# Shaping a minibinder against a DUF1801 protein

The target was a DUF1801 domain-containing protein from Rasiella rasia, possibly just one domain of it.

Target sequence: MNPAEQYILEKPEPFRSMLLEVQVYIEQTLPDFDLLYKWRLPIYYSEDCPICYLNVTKGYLDVCFWARTAFNVHLDVLIAEKRKFVKSLRYYKPEDIDGKILIECLEEAYRTKTKGFTAG

Starting minibinder, 72 residues: MLKKKKILKFFEKQFSGFKDPKRPAKRAYNYYKYLRKKGLSPKEAFKKVANEYGSLLDKKEVKKVIKELKKQ

Backbone model:
């Protein structure tokens, strides 16, 4: 089993179900992808460009996008905190998952992708 | 009655409203297989996977598959 898959399947509910749903949106949206495991987190790459990573912390699931300079959708909803190159959709419960917003963020991250983590 | 390909096709059909249903369907099926290797029966494994993808599935269709798996 891929370590990224193991990370997801080992999470307690409701986060395991939320992760599975988010994966459906990611995998149906990206034209191509590789699911890798780096820094102990699942990371989606497309064409060797990092797109997003999935992080379950205490109390929520973060879908974290590499939001490069040209990334310009849903900035009012995306959470940056102290992160310079990463913005996230934060889901506390299954009902928080807005598939339309998630798909649009994925499409934007894909459109603006670069091969670096900081080249933004 | 339900063999590996029918469970995979069930998820493909449930995800048919998406641009590429085959990729997430394969992942759901791989989760089903993982649970089978852990010792869950076909019904138990399918029910768990379907429950956890629940918001994306037609609950009536899920119940039909569960009933078919009970006949075995």

The site was largely helical. It offered hydrophobic side chains (Leu9, Leu20, Val24 and a loop residue, Phe33) among charged and polar ones (Glu5, Glu13, Arg16, Ser17, Gln23, Glu27 and Gln28). The binder faced it with its second and third helices and the loop preceding the second.

All structures and outcomes here come from computation, and no affinity was measured. Each round's substitutions were made in the binder, starting from the best design so far.

## Round 1: K48Q + K71N

Binder Lys48, on helix 3, sat close to the target's Arg16, while Lys71 had no lasting contact. The pair rendered the binder far more potent in the prediction and was carried forward.

Gln48 only grazed Arg16, and Asn71 stayed clear of the target. Binder Asp20 gained a backbone hydrogen bond to target Gln28, and binder Phe15 left target Val24. Relief of repulsion between positive charges is a plausible reason, though neither substitution was tested alone.

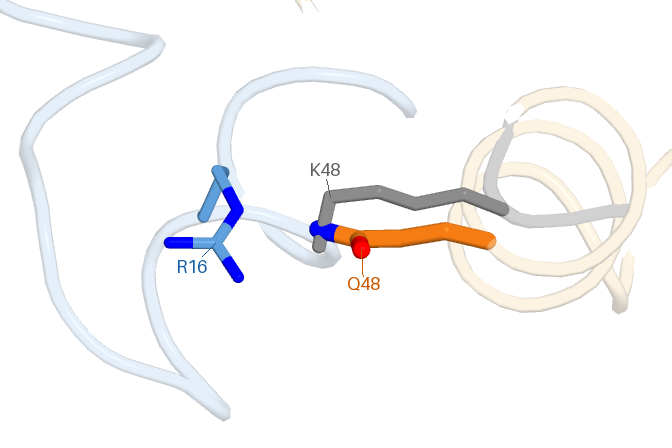
K48Q beside target Arg16, with the old side chain gray, the new one orange and target residues blue, as in all the close-ups. Here and below, any dashes link polar atoms that lie close in one sampled model; the description keeps to bonds found in a majority of the models.

## Round 2: E52R

Binder Glu52, on helix 3, packed against target Glu13 and Arg16, forming a salt bridge with the arginine despite the nearby like charge. The variant was predicted to associate far less readily than the best design so far.

No reliable pose emerged. Arginine probably replaced attraction to Arg16 with repulsion.

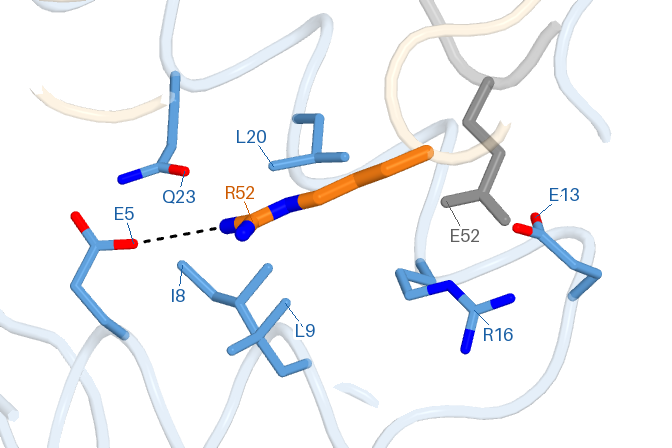
E52R near target Glu13, Arg16 and Leu20.

## Round 3: D20N + R27Y

Binder Asp20 made its backbone hydrogen bond to target Gln28. Arg27, on helix 2, formed salt bridges with target Glu5 and Glu27 and lay against Gln23. With these substitutions, the modelled association seemed to deteriorate sharply.

The binder could not be placed with confidence. Each substitution removed a charge, but their effects could not be separated.

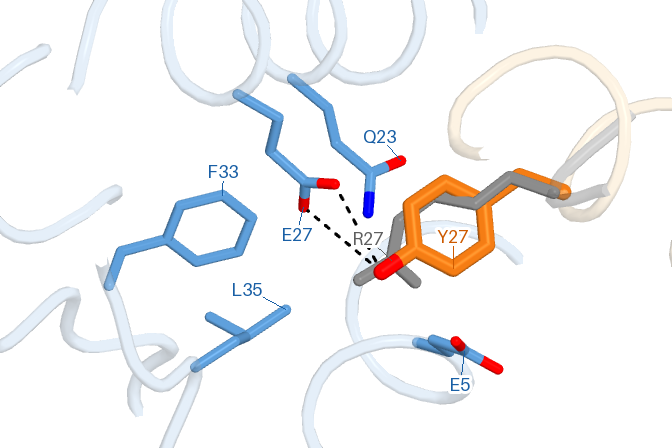
R27Y among target Glu5, Gln23 and Glu27.

## Round 4: Y31F

Binder Tyr31, on helix 2, rested on target Leu9 and Leu20 and hydrogen-bonded to Arg16. Carrying Y31F, the design was predicted to be a far weaker binder.

Its position was unresolved. Phenylalanine lacks only the hydroxyl, which suggests that this group's bond to Arg16 mattered.

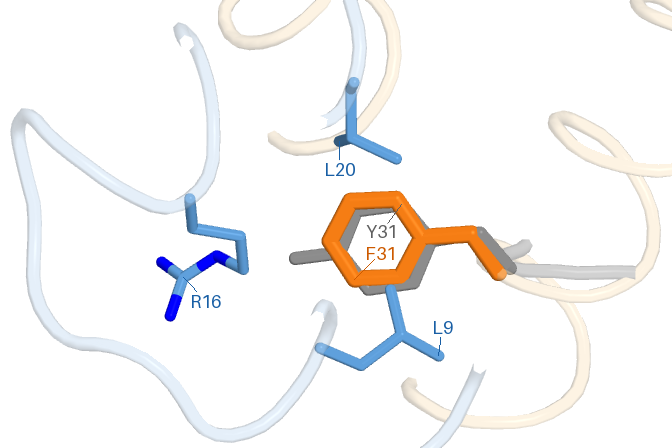
Y31F beside target Leu9, Arg16 and Leu20.

## Round 5: L2S

Binder Leu2, at the chain's beginning, made no steady target contact. L2S made the binder far more potent by prediction and was kept.

Ser2 was also away from the interface, so the contacts do not explain the gain.

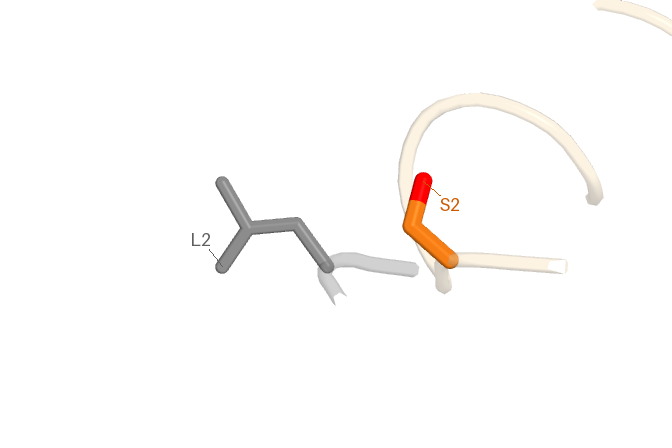
L2S, with no target residue near enough to draw.

## Round 6: F18H + D20S + R27L + E52V

In the binder's loop, Phe18 lay against target Val24, Tyr25 and Gln28, and Asp20 bonded to Gln28. Binder Arg27 and Glu52 held their salt bridges. This variant was expected to associate much less readily.

No convincing complex formed. Trading both charged helix residues for aliphatic ones may have been costly, but the loop changed too.

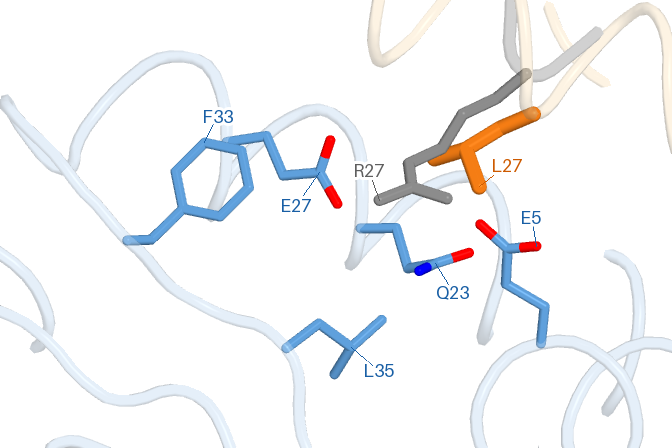
R27L near target Glu5, Gln23 and Glu27.

## Round 7: K19L + R23N

Binder Lys19, in the loop, packed against target Gln28 and made a backbone hydrogen bond to it. Arg23, on helix 2, lay against target Glu27 and Phe33. With this pair, predicted association worsened greatly.

The pose was uncertain. Shorter, neutral side chains may have suited this acidic region poorly, although either substitution could have been responsible.

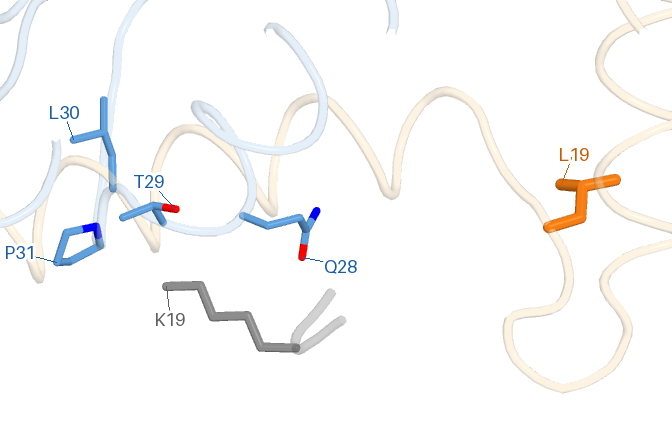
K19L near target Gln28, Leu30 and Pro31, with the variant superimposed on the earlier design's pose.

## Round 8: Q14L + P24M + Q48K + D58A

Binder Pro24, on helix 2, touched target Val24, and Gln48 grazed Arg16. Gln14 and Asp58 had no lasting contacts. Carrying all four substitutions, the binder was predicted to be about as strong as before, and they were not kept.

Met24 still touched Val24, and Lys48 again approached Arg16. Binder Asn30, Tyr31 and Tyr34 gained contacts, while Asp20, Arg23 and Arg27 lost some. Gains may have offset losses, or the repulsion at position 48 may matter less than round 1 suggested.

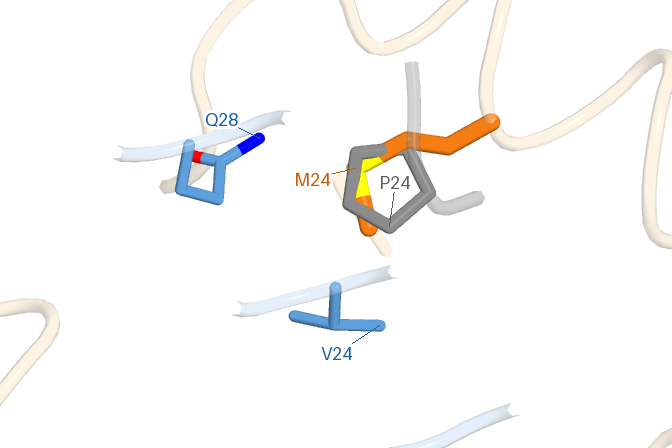
P24M beside target Val24 and Gln28.

## Round 9: R27E + Q48S + E52Y + Y53L

Binder Arg27 paired with target Glu5 and Glu27, Gln48 and Glu52 adjoined Arg16, and Tyr53 covered Leu20 and Val24. The set rendered the binder far less potent in the model.

No dependable pose was found. Placing a glutamate beside two target glutamates was one likely liability among several.

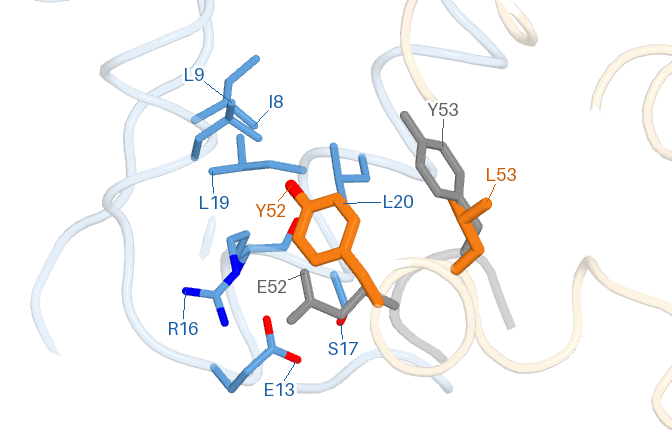
E52Y + Y53L near target Arg16, Ser17 and Leu20, with the variant superimposed on the earlier design's pose.

## Round 10: K19Q + D20Q + R27L + L56E

Binder Lys19 and Asp20 bonded to target Gln28, Arg27 held its salt bridges, and Leu56, on helix 3, packed against target Glu21 and Val24. The variant was predicted to associate far less readily.

It had no well-defined placement. A new acid near Glu21 and a hydrophobic residue facing Glu5 and Glu27 could each have contributed.

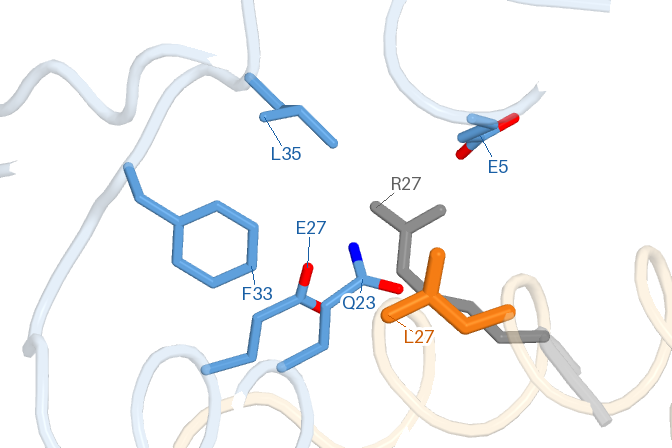
R27L facing target Glu5, Gln23 and Glu27.

## Round 11: E52M

Binder Glu52 lay against target Glu13, Arg16 and Ser17, with its salt bridge to Arg16. With E52M, the computed association seemed to fall off steeply.

Met52 packed against Arg16 and Leu20 and made a backbone hydrogen bond to Ser17. However, binder Tyr31 lost its bond to Arg16, Tyr34 left Leu9, and Arg27 stopped packing on target Glu27. A long side chain without the compensating salt bridge may have unsettled helix 2.

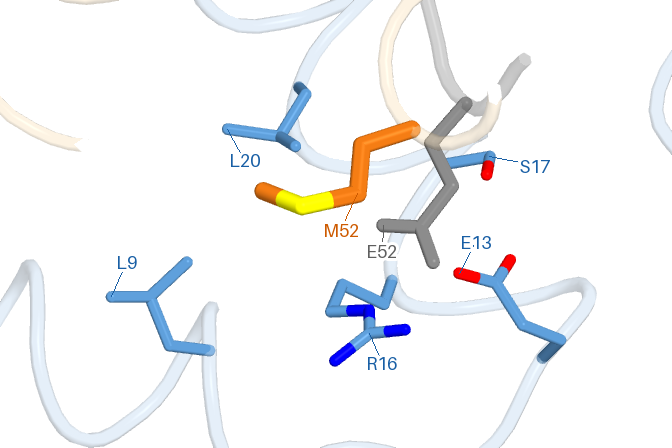
E52M among target Glu13, Arg16, Ser17 and Leu20.

## Round 12: F18L + R27Y + E52S + I66E

Binder Phe18 touched target Val24, Tyr25 and Gln28, Arg27 and Glu52 made their salt bridges, and Ile66, on helix 4, was outside the interface. Carrying these substitutions, the design was predicted to be a stronger binder, and all four were carried forward.

Leu18 touched only Gln28. Tyr27 packed against target Glu5, Gln23 and Glu27 and hydrogen-bonded to the last, while Ser52 hydrogen-bonded to Ser17. Glu66 made no steady contact. Binder Arg23 gained a salt bridge to target Glu27, and Asn30 a hydrogen bond to Glu5, although Asp20, Tyr34 and Tyr53 each lost some contact.

New polar partners apparently compensated for the old salt bridges, but no single substitution can take the credit. R27Y had also appeared in round 3, so the accompanying changes mattered.

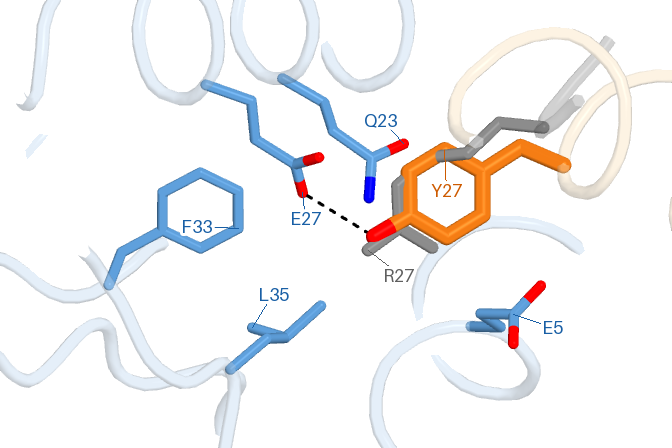
R27Y beside target Glu5, Gln23 and Glu27.

## Round 13: L18F + Y31M

Binder Leu18 touched target Gln28, and Tyr31 packed against Leu9, Arg16 and Leu20 while bonding to Arg16. The pair made the binder less potent by prediction.

Phe18 regained Val24, and binder Asn30, Tyr34 and Gln48 picked up contacts. Met31 kept Leu9 and Arg16 but lost Leu20 and the hydrogen bond. This fits the importance of the hydroxyl inferred in round 4, though L18F may have contributed.

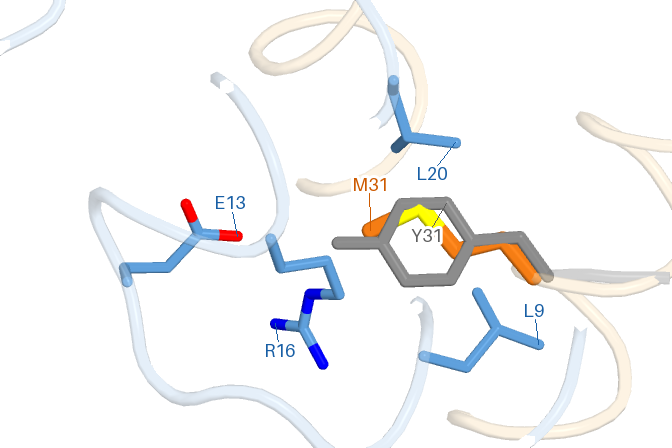
Y31M near target Leu9, Arg16 and Leu20.

## Round 14: N30M

Binder Asn30, on helix 2, hydrogen-bonded to target Glu5. The variant was expected to associate far less readily than the best design so far.

Met30 merely rested against Glu5. Methionine cannot replace an amide as a donor to a carboxylate, which probably outweighed the contacts regained by binder Asp20 and Tyr53.

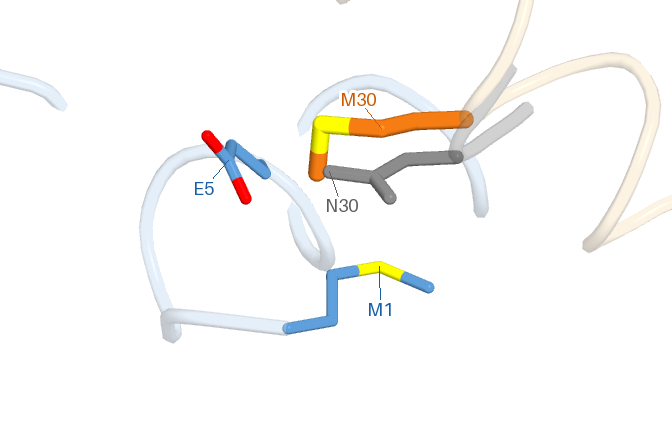
N30M beside target Met1 and Glu5.

## Round 15: K19R + R23Y

Binder Lys19 hydrogen-bonded to the backbone of target Gln28 and Leu30. Arg23 lay against target Phe33 and formed a salt bridge with Glu27. With these substitutions, predicted association deteriorated greatly.

No trustworthy pose resulted. Tyrosine could not keep the salt bridge, and arginine may have fitted the backbone oxygens less well than lysine.

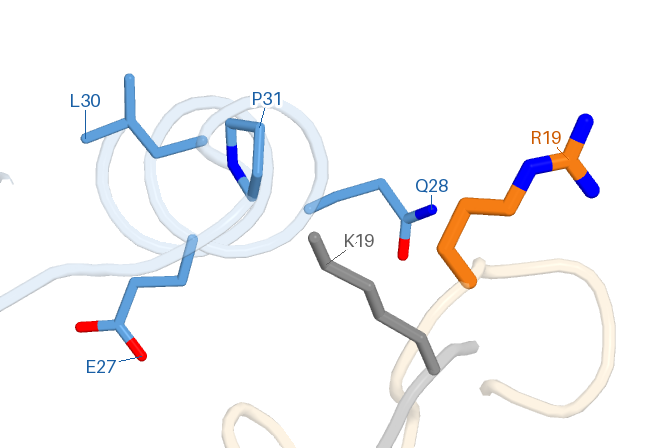
K19R near target Gln28, Leu30 and Pro31.

## Round 16: E12G + L18F + F46Y + S52E

Binder Leu18 touched target Gln28 and Ser52 bonded to Ser17, while Glu12 and Phe46 made no steady contacts. Carrying this set, the binder was predicted to be far weaker.

Its placement was unclear. The restored Phe18 and Glu52 may no longer have suited the interface, or glycine may have destabilized helix 1.

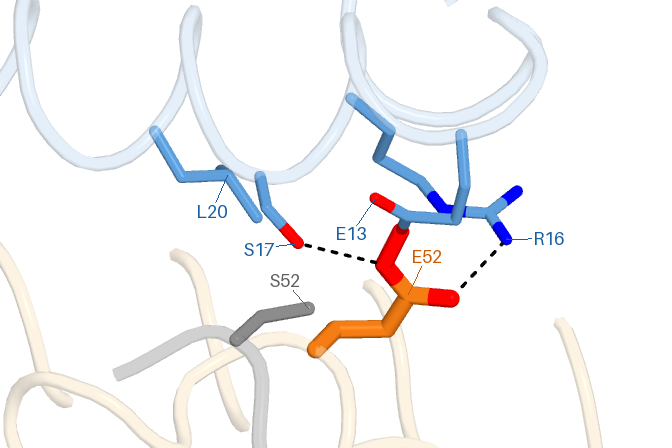
S52E near target Glu13, Arg16 and Ser17.

## Round 17: Y53V

Binder Tyr53, on helix 3, packed against target Leu20. Y53V rendered the binder far less potent in the prediction.

The complex did not settle into a reliable pose. Valine was probably too short to cover Leu20, and its branched shape also suits helices poorly.

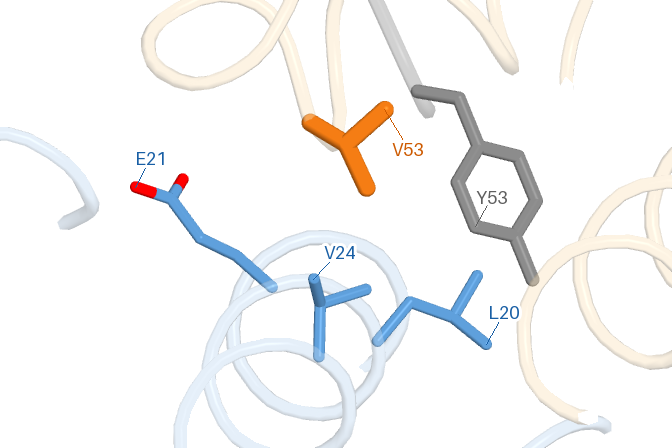
Y53V near target Leu20, Glu21 and Val24.

## What the target wants from a binder

The best design came from round 12 and carried L2S + F18L + R27Y + K48Q + E52S + I66E + K71N. It was predicted to bind far better than the start, with a confidently modelled interface.

Final sequence: MSKKKKILKFFEKQFSGLKDPKRPAKYAYNYYKYLRKKGLSPKEAFKQVANSYGSLLDKKEVKKVEKELKNQ

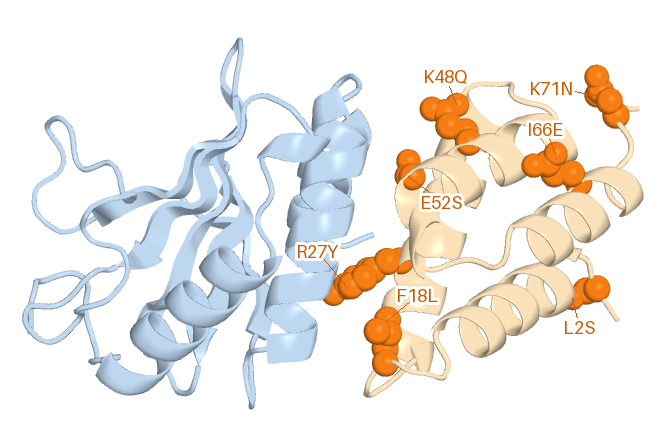
The final complex, with the target pale blue, the binder pale orange and the side chains that differ from the start as orange spheres.

The predictions favored hydrophobic packing bordered by matched polar groups. Binder Tyr31 and Tyr53 covered target Leu20, Tyr31 and Tyr34 reached Leu9, and Leu56 met Val24. Single substitutions argued for a hydroxyl-bearing ring at binder position 31, a large side chain at 53, and a hydrogen-bond donor at 30 facing target Glu5.

Combined substitutions gave less certain support to binder Lys19 against the target backbone at Gln28 and Leu30, Leu18 against Gln28, and Arg23 against Glu27 and Phe33. Binder position 27 accommodated arginine or, in the right company, tyrosine, both able to donate hydrogen bonds to the target's acids. Position 52 accommodated glutamate paired with Arg16 in the earlier designs, and a small serine bonded to Ser17 in the final one.

The predictions disfavored arginine or methionine at binder position 52, phenylalanine at 31, methionine at 30 and valine at 53. Leucine or glutamate at 27 and glutamate at 56 appeared only in combinations predicted to bind far worse, so they remain suspect. A neutral residue at 48, beside target Arg16, was favored only tentatively.